Antibody contacts on the ATP synthase epsilon chain

The target is the epsilon chain of ATP synthase from a Rickettsiales bacterium. Its site combines strands and loops with the C-terminal tail. The binder is an antibody Fv, and numbering runs sequentially along each chain. All structures and binding outcomes here are computed, not measured.

Target: MITEIVSPSKIIFSENIDFIILPGEEGDLGIFDKHTPTITNLRIGLIYIYKDSSLFKLFLISKGVCEITEEKCTILTEEAEDTNDIKIEVMKKLLSENKKNKIVEQKIKALENKYYS

Starting design: VH: DVQLQESGPSLVKPSQTLSLTCSVTGDSIAKTVNSWIRKFPGNRLEYMGFVKYDGKTYYNPSLKSRISITRDTSKNQYYLDLNSVTTEDTATYYCANSGGLYWGQGTLVTVSA VL: DIVLTQSPATLSVTPGNSVSLSCRASQSIHMFLHWYQQKSHESPRLLIKYAMALVSGIPSRFSGSGSGTDFTLSINSVETEDFGMYFCQQSYTNPRTFGGGTKLEIK

In silico complex, binder last:
């Protein structure tokens, strides 16, 4: 299944992978090849990307949309970051300087509540 | 076409190190998860460990520090070393990759005095 | 370690009939369960990945279902080439583990 994560400015991820877990607004969604075509809204959260039965990439995203076809999954989001590049302590410091920043708070909660492995 | 082939001794004495090679053709081992699995007499399968595409390894705790999995991407080969073997390590050893999509034919290794 | 319990240990079936093989996990493994077939003197063959995804080239008479702790492999209209051992395997936690297997044999 070709999977792309796209922001307004660039393609952040584009690879053929075998399984993905998306942070759907109604709950986590598992997607593999030949999934019924659909469009779904995504909450702030983690995208788990699996290759060869092993976790390959983990992205933190802002809100977004996923368009799923039989052979392609396209994720449209304003922001996506590889969690290996995230320093959570920097984010916590930003939150302490502006406690009303719900987006940063939700991102921190997602990173701290990594559920799948 | 991806193909895997195990090679190494069929007989190993107790307390020695069992060393096996998996030779892979048709794809690069640098892009896959490469595993060793063994099947004991009586049809019990054990997932021994694997090496990921970034070189990180994972070992079954039942094998403790006896196991080592390494690879040579320039030869497209990966290896199993199992130290201090006993007769309980007698099994058919398989290499596998791509999440279990491709397997070698297996090699029977007997540990006997 | 996550224990996978397969039942029954042996399943006798007449070709043309359908069967279901069970795999139960000692804790939730979500959908991280995979099914293998192994015939005598052959290497394991991956049939189903992630509980229900049929591997390319596997006959459509094979299907998988379940999530969490209870999983089923179904074979619709068993053919003579289907006899052999069937194993489930989980990839949710390390170490990865296999079930004890179900032997599918001719009745």
């Amino acid at each position: 299944m070709i999977t792309e994560i796209v922001s307004p400015s660039k393609i952040i991820f584009s690879e053929n992978i075998d399984f993905i877990i998306l942070p759907g607004e109604e709950g986590d969604l598992g997607i593999f090849d030949k999934h019924t075509p659909t469009i779904t809204n995504l909450r702030i959260g983690l995208i788990y990307i699996y290759k060869d039965s092993s976790l390959f990439k983990l992205f933190l995203i802002s809100k977004g949309v996923c368009e799923i076809t039989e052979e392609k999954c396209t994720i449209l989001t304003e922001e996506a970051e590889d969690t290996n590049d995230i320093k959570i302590e920097v984010m916590k410091k930003l939150l302490s300087e502006n406690k009303k920043n719900k987006i940063v708070e939700q991102k921190i909660k997602a990173l701290e509540n990594k559920y799948y492995s | 076409d991806v193909q895997l082939q195990e090679s190494g001794p069929s007989l190993v004495k107790p307390s020695q190190t069992l060393s096996l090679t998996c030779s892979v053709t048709g794809d690069s081992i640098a892009k896959t998860v490469n595993s060793w699995i063994r099947k004991f007499p009586g049809n019990r399968l054990e997932y021994m460990g694997f090496v990921k595409y970034d070189g990180k390894t994972y070992y079954n705790p039942s094998l403790k520090s006896r196991i080592s999995i390494t690879r040579d991407t320039s030869k497209n080969q990966y290896y199993l070393d199992l130290n201090s073997v006993t007769t309980e390590d007698t099994a058919t050893y398989y290499c596998a990759n791509s999440g279990g999509l491709y397997w070698g034919q297996g090699t029977l290794v007997t540990v006997s005095a | 370690d996550i224990v996978l319990t397969q039942s029954p240990a042996t399943l006798s079936v007449t070709p043309g009939n359908s069967v279901s093989l069970s795999c139960r996990a000692s804790q939730s493994i979500h959908m991280f369960l995979h099914w293998y077939q192994q015939k005598s003197h052959e290497s394991p063959r991956l049939l189903i990945k992630y509980a229900m995804a049929l591997v390319s080239g596997i006959p459509s008479r094979f299907s998988g279902s379940g999530s969490g702790t209870d999983f089923t492999l179904s074979i619709n209209s068993v053919e003579t080439e289907d006899f052999g051992m069937y194993f489930c395997q989980q990839s949710y936690t390390n170490p990865r583990t296999f079930g004890g297997g179900t032997k599918l044999e001719i009745k």

The starting design is the initial running best. The first step is light H34N/Y50F. Light His34 grazes target Ser53, while light Tyr50 rests on target Asp18 and Phe19 and hydrogen-bonds to the Ser53 backbone. Predicted affinity falls sharply. The variant cannot be placed reliably, but the missing tyrosine hydroxyl is a plausible cause.

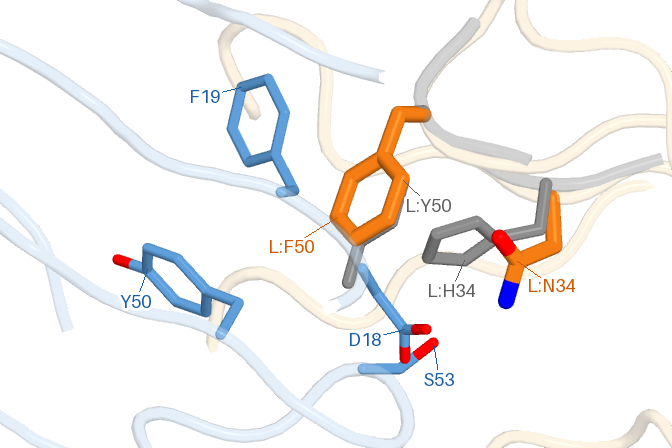
Light H34N/Y50F near target Asp18, Phe19 and Ser53, with old side chains gray, new ones orange and target residues blue. In every panel, a dashed line is a polar contact in that particular model; the text goes by what most predictions agree on, which may be fewer bonds.

Heavy Y53L and light R96Y replace a ring lying against target Phe56 and an arginine bonded to the target Ser53 backbone. The pair ranks far worse. With the pose uncertain, lost aromatic packing and lost arginine bonding are both possible explanations.

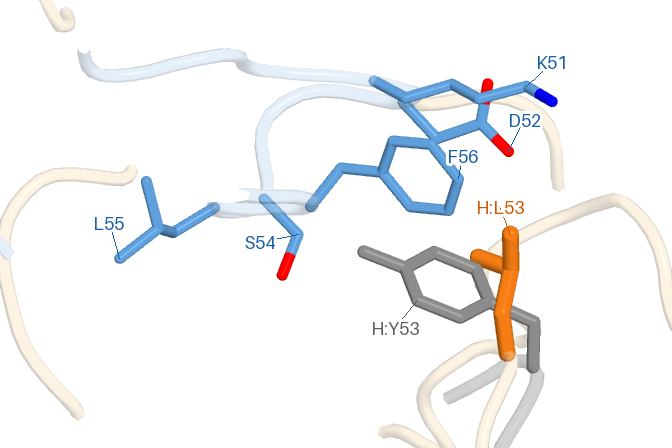
Heavy Y53L, overlaid on the earlier pose, near target Lys51, Leu55 and Phe56.

Heavy Y53A/G99N changes the same tyrosine and a glycine that skims target Asp52 and Ser53. It is predicted to weaken binding greatly. No dependable pose emerges; alanine may leave target Phe56 uncovered, and asparagine may crowd the loop.

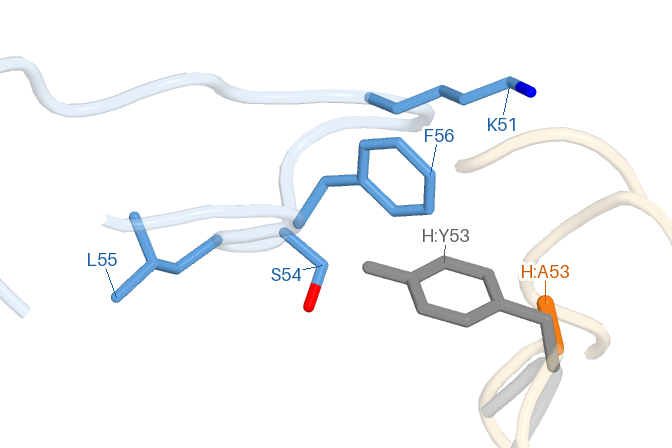
Heavy Y53A, overlaid on the earlier pose, near target Lys51 and Phe56.

Heavy G99I with light Y50K/R96V alters three residues that meet target Ser53. The variant underperforms badly in silico. Its placement is unresolved, though removing both partners of that serine's backbone could be costly.

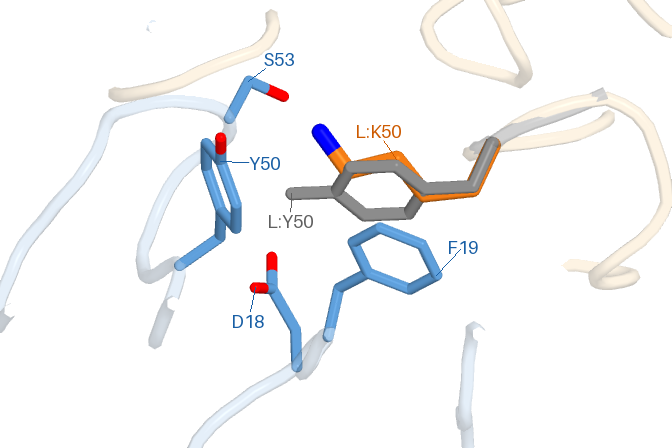
Light Y50K, overlaid on the earlier pose, near target Asp18, Phe19 and Ser53.

Heavy T32S/G99R swaps two residues at the edge of target Asp52. Predicted affinity drops steeply, and the pose is uncertain. Arginine could in principle pair with the aspartate, but heavy position 99 may lack room for a side chain.

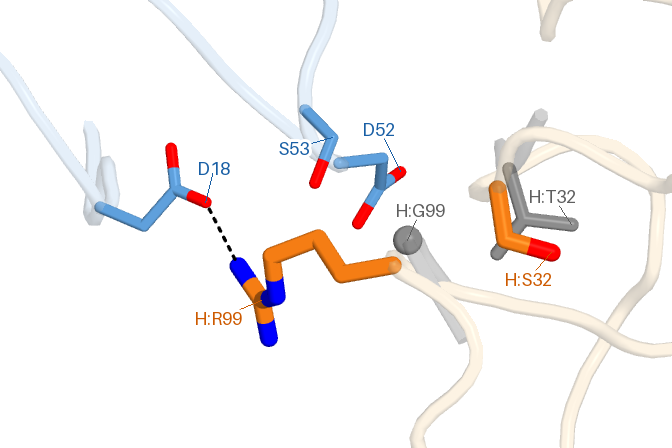
Heavy T32S/G99R near target Asp52 and Ser53.

In light M31R/R96H, the outgoing methionine touches target Phe19 and the outgoing arginine bonds to target Ser53. This design is predicted to bind much more weakly. Without a trustworthy pose, one can only suspect that histidine reaches too little or that charge suits the phenylalanine poorly.

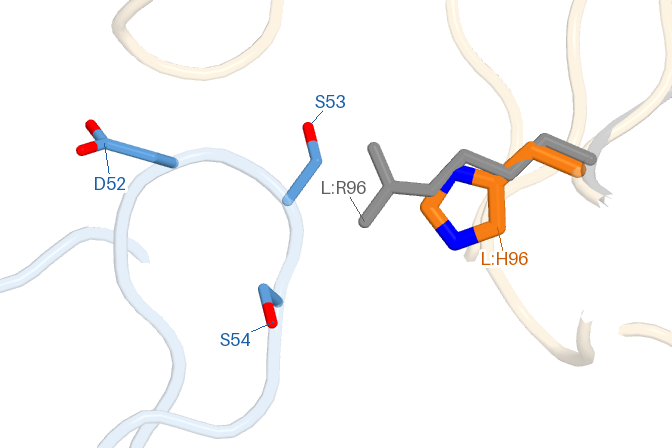
Light R96H near target Asp52, Ser53 and Ser54.

The next step combines heavy Y53R with light F32W/S91G. Heavy Tyr53 covers target Phe56, light Phe32 nestles among target Phe19, Ile21 and Tyr50, and light Ser91 brushes target Ser53. It ranks far worse, with no settled pose. Tryptophan may overfill the hydrophobic patch, although the other swaps could matter as much.

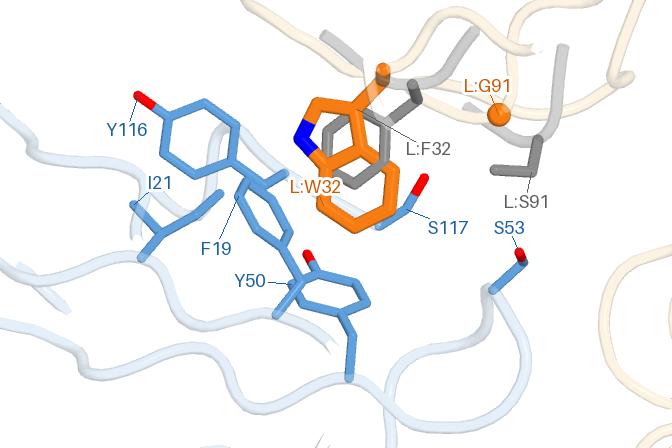
Light F32W/S91G near target Phe19, Ile21, Tyr50 and Ser53.

Heavy S98G joins light A51L/A53Q. The serine grazes target Asp52, light Ala51 has no steady contact, and light Ala53 sits against target Phe32. Predicted affinity falls. The pose is unclear, but the larger light-chain residues might crowd their loop.

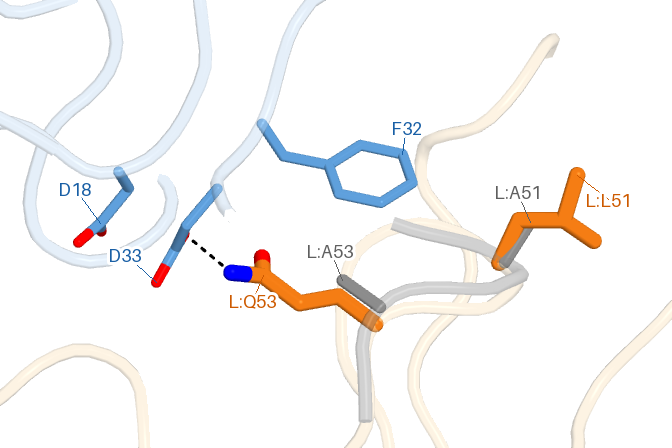
Light A51L/A53Q near target Asp18, Phe32 and Asp33.

Heavy V33A/Y53D with light F32M replaces residues lying against target Asp52, Phe56 and the Phe19 patch, respectively. The combination underperforms in silico. It has no reliable placement, and losing nonpolar surface in all three places is a reasonable suspect.

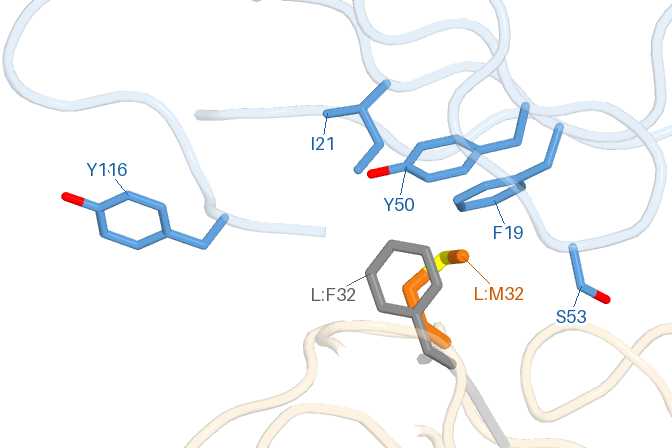
Light F32M near target Phe19, Ile21 and Tyr50.

Heavy K31N and light Y50M remove a lysine skirting target Lys51 and Asp52 and the tyrosine bonded to target Ser53. They are predicted to weaken binding severely. The pose is again unresolved; methionine offers neither the ring nor the hydroxyl, which may explain the loss.

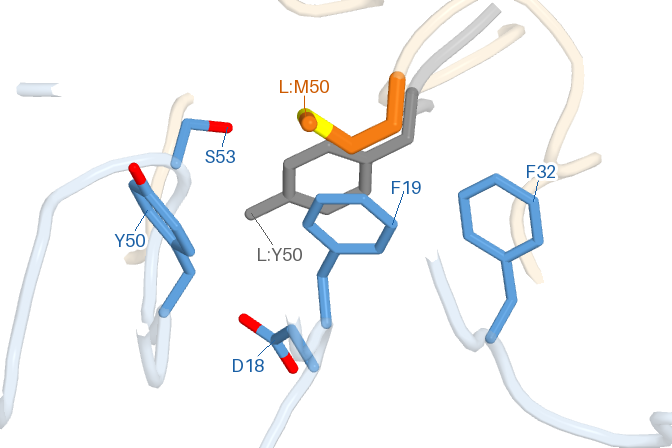
Light Y50M near target Asp18, Phe19 and Ser53.

Light T93N/P95S changes two CDR-L3 residues with no steady target contact. Predicted affinity rises, and this becomes the running best. Light Asn93 now hydrogen-bonds to the target's terminal Ser117, while light Ser95 stays clear. The new bond probably helps, though removing proline may also let the loop adjust.

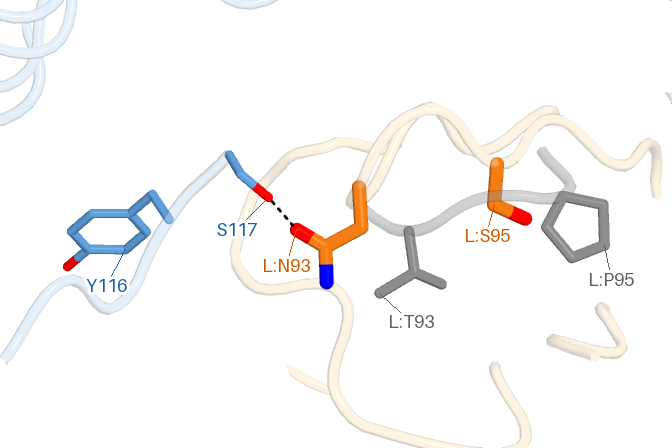
Light T93N/P95S near target Tyr116 and Ser117.

In heavy A30S/T32S/S98G, the alanine has no lasting contact and the other two residues only skim target Asp52. The variant ranks better and is carried forward. Its swapped positions make essentially the same contacts, which leaves the gain unexplained. Heavy T32S and S98G appeared in earlier losing steps, so their companions there look more suspect.

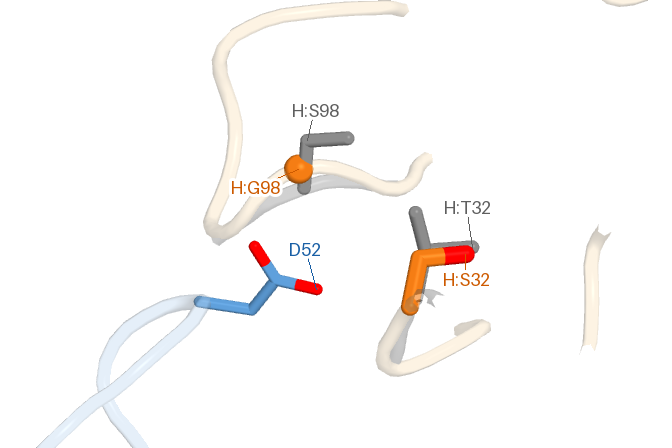
Heavy T32S/S98G near target Asp52.

Light H30G/M52R/Y92L follows. In the running best, light His30 leans on target Tyr116, light Met52 on target Phe32, and light Tyr92 grazes target Tyr115. The variant is predicted to bind more tightly, and all three swaps are kept. Light Gly30 loses contact, light Leu92 settles against target Tyr116, and light Arg52 stays on target Phe32. Leucine may fit the tail better, and arginine can interact favorably with an aromatic face, but neither is tested alone.

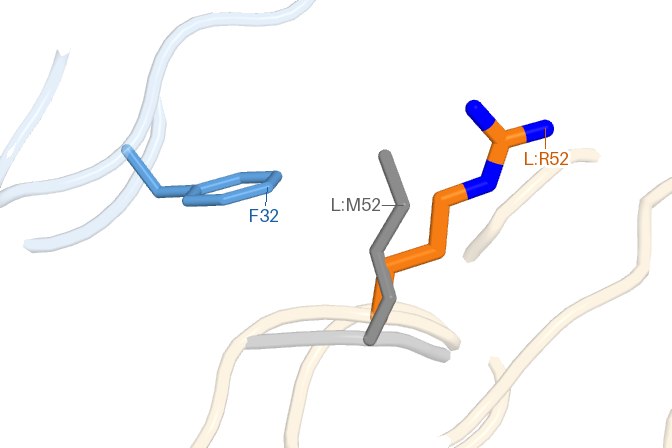
Light M52R near target Phe32.

Light G30N/N94S/R96Y changes the contact-free glycine, an asparagine brushing target Ser117, and the arginine now bonded to target Ser54 as well as the Ser53 backbone. Predicted affinity plunges. Light Asn30 gains a bond and packing with target Tyr116, and light Ser94 still brushes the tail. Light Tyr96 keeps the backbone bond but loses target Ser54, and light Tyr50 loses a bond it had formed with target Asp18. Disruption of this polar network probably outweighs the added contact.

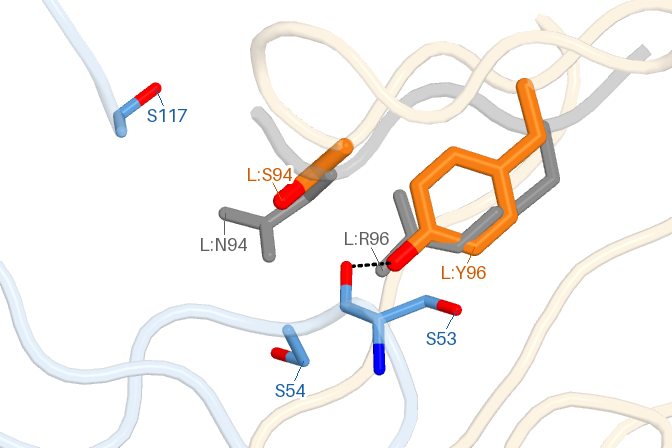
Light N94S/R96Y near target Ser53, Ser54 and Ser117.

Heavy S32Y and light Y50W replace a serine grazing target Asp52 and the tyrosine bonded to target Asp18 and Ser53. The pair ranks worse. Heavy Tyr32 adds no firm contact. Light Trp50 keeps the packing and reaches target Tyr50 but makes neither hydrogen bond, and light Phe32 slips off target Phe19. Extra ring area seems a poor substitute for the hydroxyl.

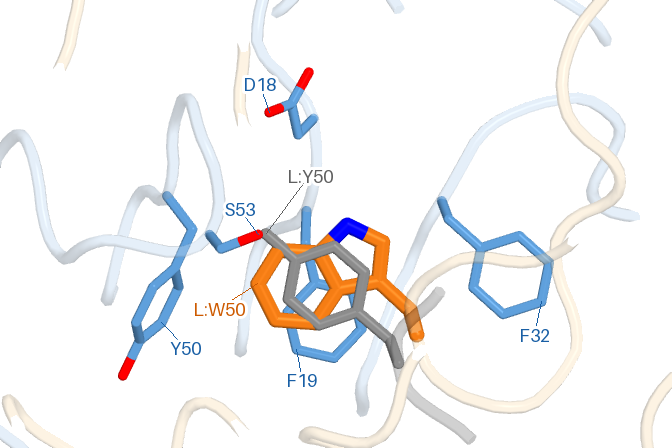
Light Y50W near target Asp18, Phe19, Tyr50 and Ser53.

Heavy Y53L/G98K comes with light L92W. Here heavy Tyr53 lies against target Lys51 and Phe56 and bonds to the Lys51 backbone, heavy Gly98 skims target Asp52, and light Leu92 touches target Tyr116. The design is predicted to bind far more weakly. Heavy Lys98 meets target Asp52, and light Trp92 spans target Tyr115 and Tyr116 with a backbone bond to Ser117. However, heavy Leu53 retains only target Phe56, and light Arg96 loses target Ser54. Those losses likely dominate.

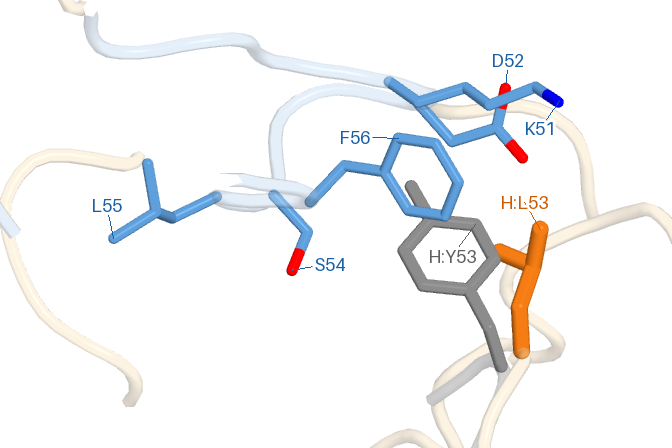
Heavy Y53L near target Lys51, Leu55 and Phe56.

Light G30I/R96Q swaps the contact-free glycine and the arginine that holds target Ser53 and Ser54. It underperforms heavily in silico and yields no credible pose. Glutamine, shorter and uncharged, may be unable to bridge the serines, though isoleucine could also interfere.

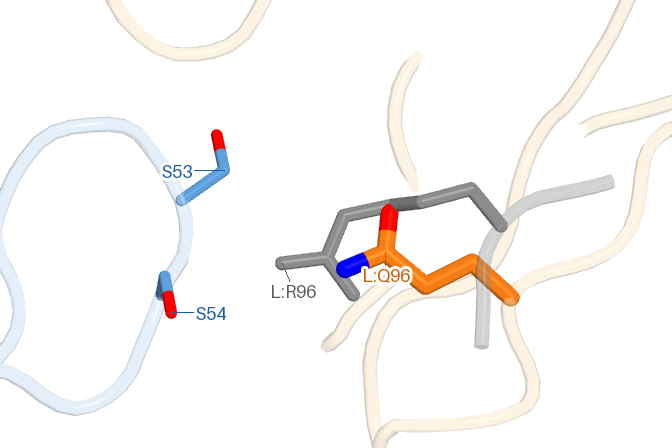
Light R96Q near target Ser53 and Ser54.

The best design overall carries heavy A30S/T32S/S98G and light H30G/M52R/Y92L/T93N/P95S. It ranks far better than the start, and its interface is predicted with confidence.

Final design: VH: DVQLQESGPSLVKPSQTLSLTCSVTGDSISKSVNSWIRKFPGNRLEYMGFVKYDGKTYYNPSLKSRISITRDTSKNQYYLDLNSVTTEDTATYYCANGGGLYWGQGTLVTVSA VL: DIVLTQSPATLSVTPGNSVSLSCRASQSIGMFLHWYQQKSHESPRLLIKYARALVSGIPSRFSGSGSGTDFTLSINSVETEDFGMYFCQQSLNNSRTFGGGTKLEIK

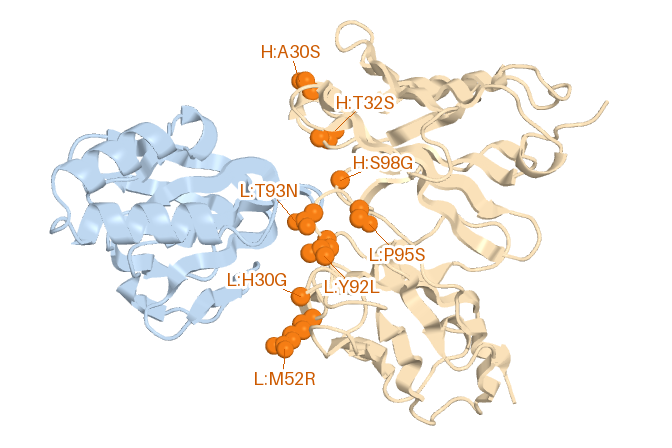
The final complex, with the target pale blue, the binder pale orange and side chains that differ from the start as orange spheres.

The predictions favor a binder that hydrogen-bonds along target Lys51 to Leu55 and covers the neighboring aromatic residues. Light Arg96 supplies long-reaching donors for target Ser53 and Ser54. Light Tyr50 offers a ring and hydroxyl to target Asp18, Phe19 and Ser53, as heavy Tyr53 does to target Lys51 and Phe56. Heavy Val33 holds target Asp52 through its backbone and packing, and heavy Lys52 bonds to the target Leu55 backbone. Light Phe32 provides a medium-sized ring for target Phe19, Ile21, Tyr50 and Tyr116.

At the rim, the favored set is light Leu92 against target Tyr116, a polar light Asn93 at target Ser117, and light Arg52 with a small light Ala53 against target Phe32. The predictions discourage replacing light Phe32, Tyr50 or Arg96 or heavy Tyr53, enlarging heavy Gly99, or trading central hydrogen bonds for bulk. Because every step combines swaps, these preferences remain inferences from recurring patterns.